Target, a DUF1376 domain-containing protein from a Betaproteobacteria bacterium: MSDAGYNFRSFTIPPHMLVALRRYVNERQRPGSFLQAVICNDLLLACGLADDDNLRNLPAFTGWLYNEAPSACWKSRENMEAWILEGDEQRAALAELHDQAAEARRQLERARCRT

Starting design, a 75-residue minibinder: SKMTDKEVKKKEAEKDMVVAEPILKDLEELLKEVEELIKEADGDVKAEAKAIEKTIKSLLAKLNKVIAKLKKDMQ

The binder's two helices lie along the target's last helix, from Leu94 to Arg114. The binder's N-terminal end reaches a second patch around target Arg28, Glu68, Pro70 and Trp83. All structures and binding outcomes here are computed predictions, not measurements. Each candidate makes one or more swaps in the running best, which begins as the starting design.

Binder Glu12, in the first helix, forms a salt bridge with target Arg28. How does p.Glu12Leu affect the thermodynamic favourability of binding? It is predicted to be essentially unaffected, so the swap is not kept. Leucine rests against target Asn26 and Arg28, and this packing may offset the lost charge pair.

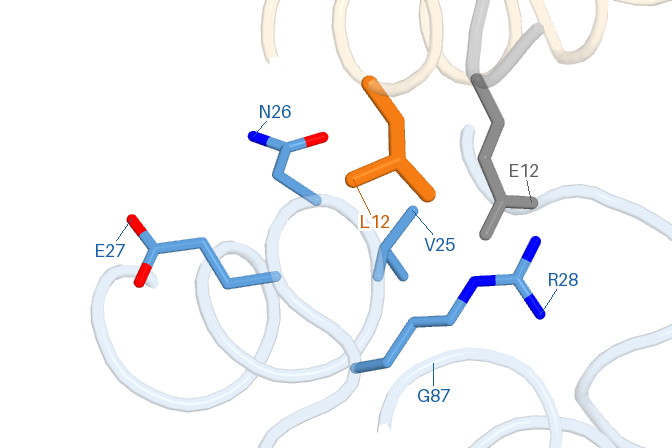
The p.Glu12Leu swap near target Asn26 and Arg28, with the old side chain gray, the new one orange and target residues blue. Here and below, any dashes link polar atoms that lie close in one sampled model; the description keeps to bonds found in a majority of the models.

Binder Leu59, in the second helix, sits against target Leu97 and Gln100. Would you expect p.Leu59Trp to loosen the binder's hold? Yes, the modelled hold loosens greatly, and leucine stays. Tryptophan keeps both neighbours, reaches target Ala104 and hydrogen-bonds to Gln100. These added contacts do not explain the loss, though the large ring may be hard to accommodate between helices.

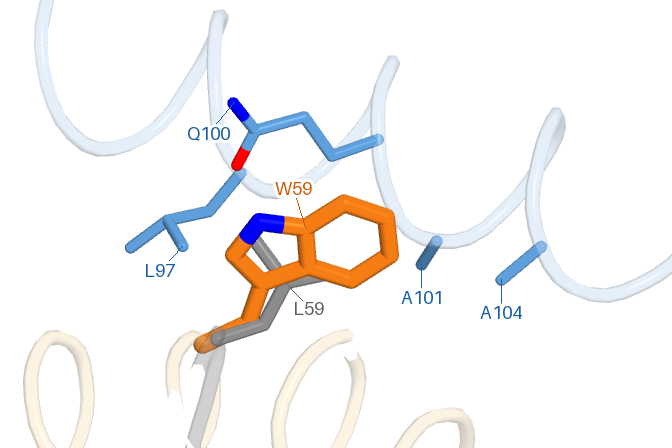
The p.Leu59Trp swap beside target Leu97, Gln100 and Ala104.

Binder Glu33, in the first helix, pairs with target Arg105 and Arg112. Does p.Glu33Arg do anything to binding at all? Not really: it is computed to be neutral and is dropped. Arginine meets target Leu108 but brings a positive charge near Arg105. A new salt bridge from binder Glu40 to target Arg112 may compensate.

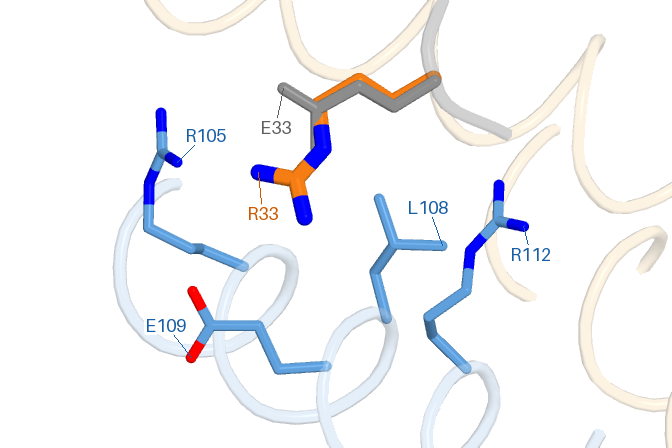
The p.Glu33Arg swap among target Arg105, Leu108 and Arg112.

Binder Asp16, in the first helix, leans on target Leu94. Is the interaction likely to be reinforced by p.Asp16Asn? No, the prediction leaves it as is, and the running best stands. The similarly sized, uncharged amide keeps that contact and hydrogen-bonds to target Gln90, apparently too little to matter alone.

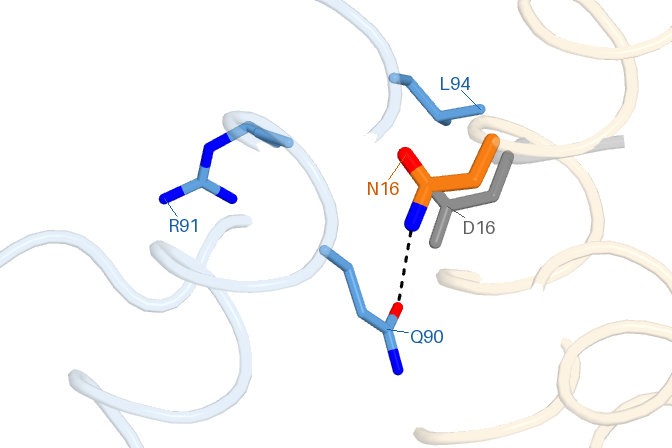
The p.Asp16Asn swap with target Gln90, Arg91 and Leu94.

Binder Ser1 makes a backbone hydrogen bond to target Glu68, while binder Glu33 bridges target Arg105 and Arg112. Do p.Ser1Ala and p.Glu33Ala make the binder stickier? No, it is modelled as about equally sticky, and neither is kept. The backbone bond survives, as it needs no particular side chain. Binder Ala33 only grazes target Leu108 and Arg112, suggesting that the salt bridges are dispensable.

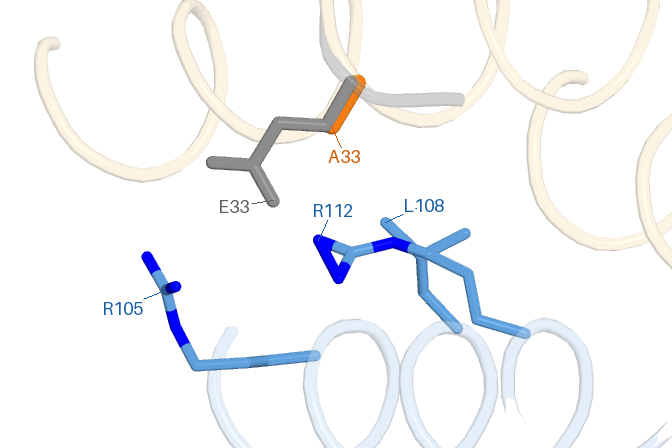
The p.Glu33Ala swap facing target Arg105, Leu108 and Arg112.

Binder Glu12 pairs with target Arg28, and binder Val66, in the second helix, brushes target Leu94 and Leu97. Before p.Glu12Leu and p.Val66Lys go on the order sheet, do they hurt binding? No, they are predicted to be essentially neutral, and are set aside. The leucine lies against target Arg28, while the lysine only skims target Gln90 and Ala93, probably too peripheral to count.

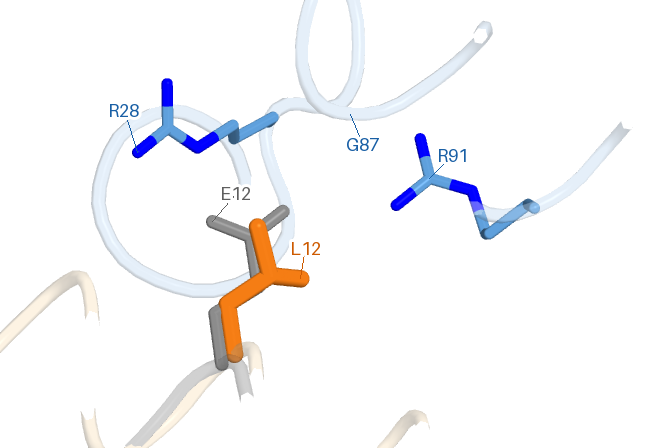
The p.Glu12Leu swap near target Arg28, Gly87 and Arg91.

In the binder's first helix, Asp26 lightly contacts target Arg105, and Glu12 has its bridge to target Arg28. How do p.Glu12Leu and p.Asp26Thr affect the favourability of binding? It is computed to stay level, so neither carries forward. Leucine still meets target Arg28, and threonine remains marginal. Binder Leu30 gains target Ala104, while binder Glu33 and Lys62 lose their links to target Arg105 and Leu97, shifts that may cancel.

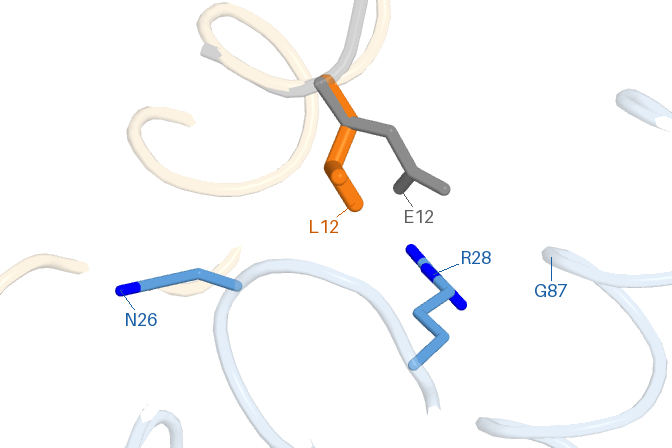
The p.Glu12Leu swap beside target Asn26, Arg28 and Gly87.

Binder Lys69, late in the second helix, just reaches target Gln90. Would you expect p.Lys69Ser to loosen the hold? No, the predicted hold is about unchanged, and the running best remains. Serine makes no lasting contact, but there was probably little to lose.

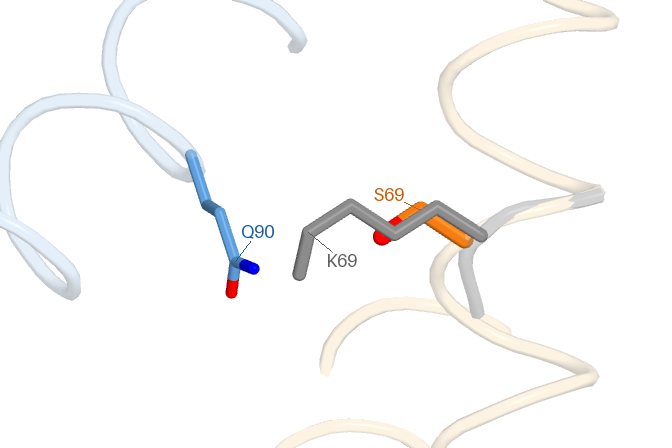
The p.Lys69Ser swap with target Gln90.

Binder Leu63, in the second helix, rests on target Leu97. Does p.Leu63Phe do anything to binding? Yes, it weakens predicted binding and is discarded. Phenylalanine keeps the same partner, but binder Val19 loses its contact with target Leu94. The bulkier ring may disturb how the two binder helices settle on the target.

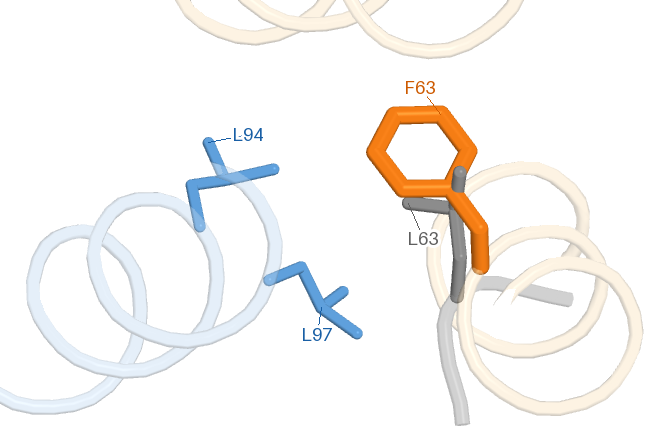
The p.Leu63Phe swap next to target Leu94 and Leu97.

Binder Lys15 brushes target Glu27, one turn from the bridge between binder Glu12 and target Arg28. Are p.Glu12Leu and p.Lys15Ala likely to reinforce the interaction? No, it is expected to stay as is, and both are dropped. Leucine contacts target Asn26, Arg28 and Trp83, while alanine has no steady partner. Binder Asp73 also comes near the like-charged target Glu86, perhaps offsetting the extra packing.

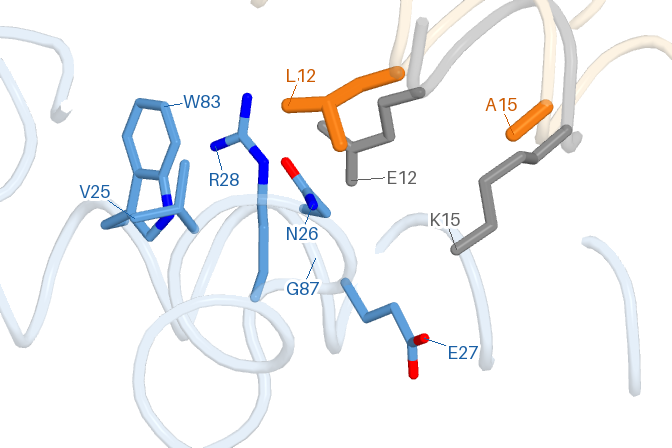
The p.Glu12Leu and p.Lys15Ala swaps among target Asn26, Glu27, Arg28 and Trp83.

In the first helix, binder Leu30 lies against target Arg105, which binder Glu29 only grazes. Do p.Glu29Trp and p.Leu30Ala make the binder stickier? No, its modelled stickiness is about the same, so neither is retained. Tryptophan finds no stable contact, and alanine scarcely reaches the target. Binder Glu33 trades its bridge to target Arg105 for a backbone hydrogen bond to Arg112, and binder Ile52 meets target Leu108, which may make up the difference.

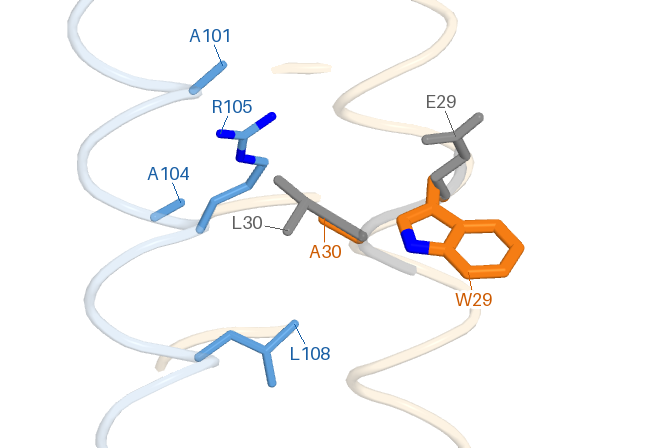
The p.Leu30Ala and p.Glu29Trp swaps near target Arg105 and Leu108.

Binder Glu12 pairs with target Arg28, and binder Asp16 touches target Leu94. Before ordering p.Glu12Leu with p.Asp16Asn, should we expect binding to suffer? No, the pair is predicted to help greatly, and this candidate becomes the running best. Leucine now contacts target Glu27, Arg28 and Gln90, while asparagine hydrogen-bonds to that same Gln90 and keeps Leu94. Binder Lys2 and Met3 gain contacts with target Ala69 and Val25, respectively. Each swap was neutral alone, so the gain belongs to the combination. Removing both neighbouring negative charges may let this stretch seat more closely.

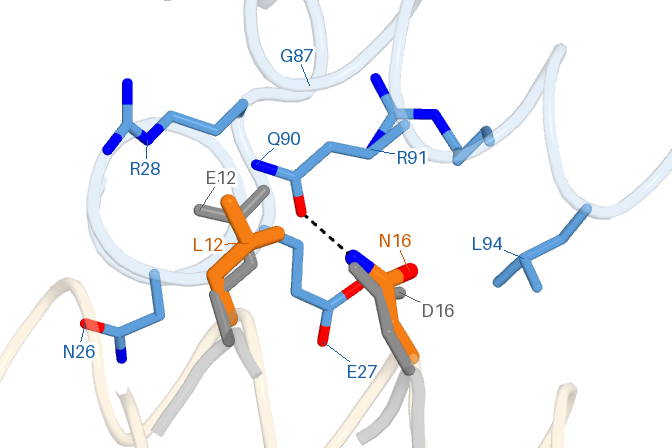
The p.Glu12Leu and p.Asp16Asn swaps with target Glu27, Arg28, Gln90 and Leu94.

Binder Ile23, in the first helix, contacts target Leu97 and His98. Binder Glu48, in the second, touches target Ala111 and pairs with Arg114. How do p.Ile23Met and p.Glu48Ile affect the favourability of binding? It is predicted to be about the same, and neither is kept. Methionine adds target Leu94, while isoleucine gives up the salt bridge and makes only slight contact. Gains and losses may balance.

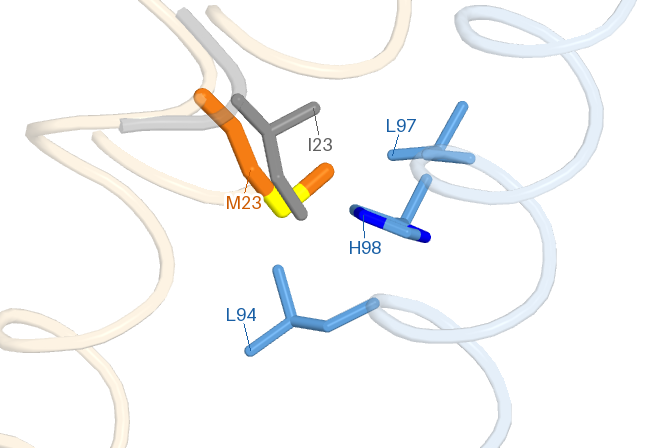
The p.Ile23Met swap against target Leu94, Leu97 and His98.

In the running best, binder Glu33 bridges target Arg105 and Arg112, touches Leu108 and sits near the like-charged Glu109. Would you expect p.Glu33Arg to loosen the hold in this setting? No, the computed hold is about unchanged, and glutamate stays. Arginine pairs with target Glu109 but lies near Arg105, and binder Glu40 picks up target Arg112. This mixed-charge surface seems to accept either sign.

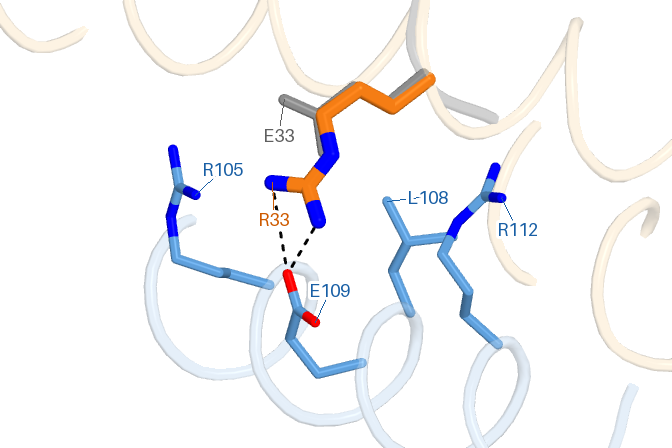
The p.Glu33Arg swap among target Arg105, Glu109 and Arg112.

Binder Val8, early in the first helix, nestles against target Val25, Pro70 and Trp83. Does p.Val8Ala do anything to binding at all? Yes, it strengthens predicted binding and joins the running best. Alanine keeps target Pro70 and Trp83, while binder Lys9 gains a salt bridge to target Glu86 and binder Lys2 meets target Glu68. A smaller side chain may let the helix approach more closely, and alanine also suits helices better than valine does.

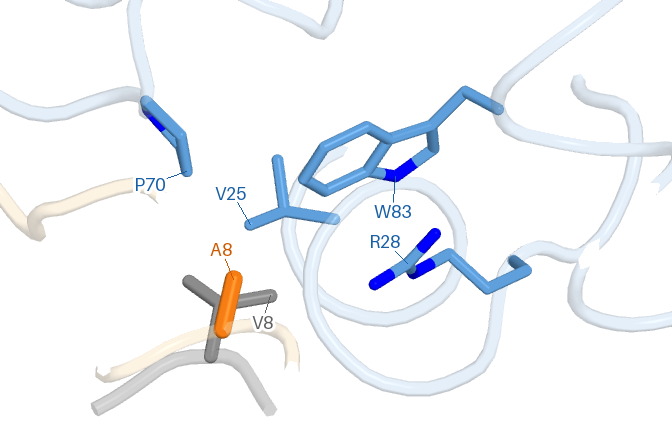
The p.Val8Ala swap beside target Val25, Pro70 and Trp83.

Binder Lys15 now forms a salt bridge with target Glu27, and binder Leu70, late in the second helix, skims target Gln90. Are p.Lys15Leu and p.Leu70Phe likely to reinforce the interaction? Yes, it is predicted to be reinforced, and both enter the running best. Leucine stays against target Glu27 without the charge pair, phenylalanine covers target Gln90 and Leu94, and binder Leu12 gains target Glu86. More nonpolar packing is a plausible reason, though neither swap was tested alone.

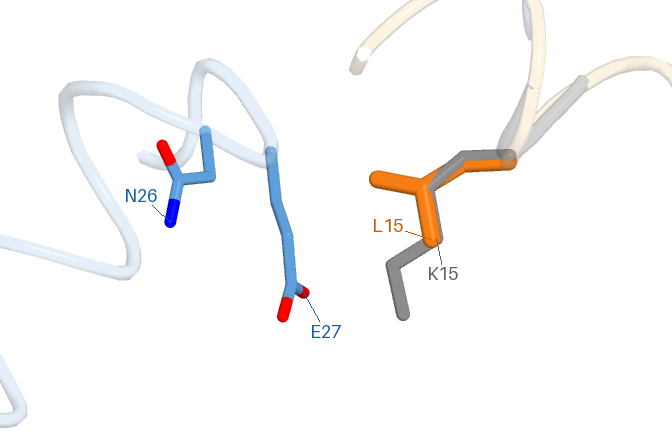
The p.Lys15Leu swap near target Asn26 and Glu27.

The overall best design carries p.Val8Ala, p.Glu12Leu, p.Lys15Leu, p.Asp16Asn and p.Leu70Phe. It is predicted to bind far better than the starting design, with a confidently modelled interface.

Its sequence: SKMTDKEAKKKLAELNMVVAEPILKDLEELLKEVEELIKEADGDVKAEAKAIEKTIKSLLAKLNKVIAKFKKDMQ

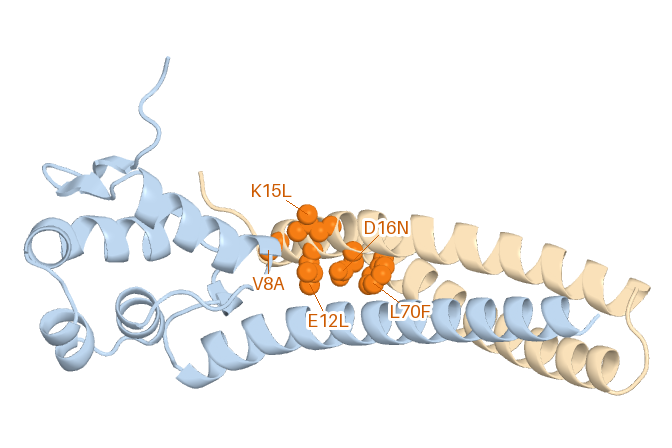
The whole final complex, with the target pale blue, the binder pale orange and side chains that differ from the start as orange spheres.

The predictions favour a binder that fits closely where target Glu27, Arg28, Trp83, Gln90 and Leu94 come together. On the binder, that means a small alanine at position 8 and a nonpolar leucine at 12 paired with a neutral, hydrogen-bonding asparagine at 16. Leucine at 15 and phenylalanine at 70 are favoured together. Nearby, the binder's first three residues hydrogen-bond along target Tyr66 to Ala69.

Along the target's last helix, the modelled interface rests on binder Val19, Ile23, Leu27, Val34, Leu37, Leu59 and Leu63, all aliphatic. The predictions favour keeping leucine at 59 and 63, opposite target Leu97, and avoiding the larger aromatic rings tried there. They show little preference for charge at binder position 33, and little response to the swaps tried at 26, 29, 66 and 69. An added contact alone is a poor guide to predicted binding, and neighbouring swaps that seem neutral separately can be worth testing together.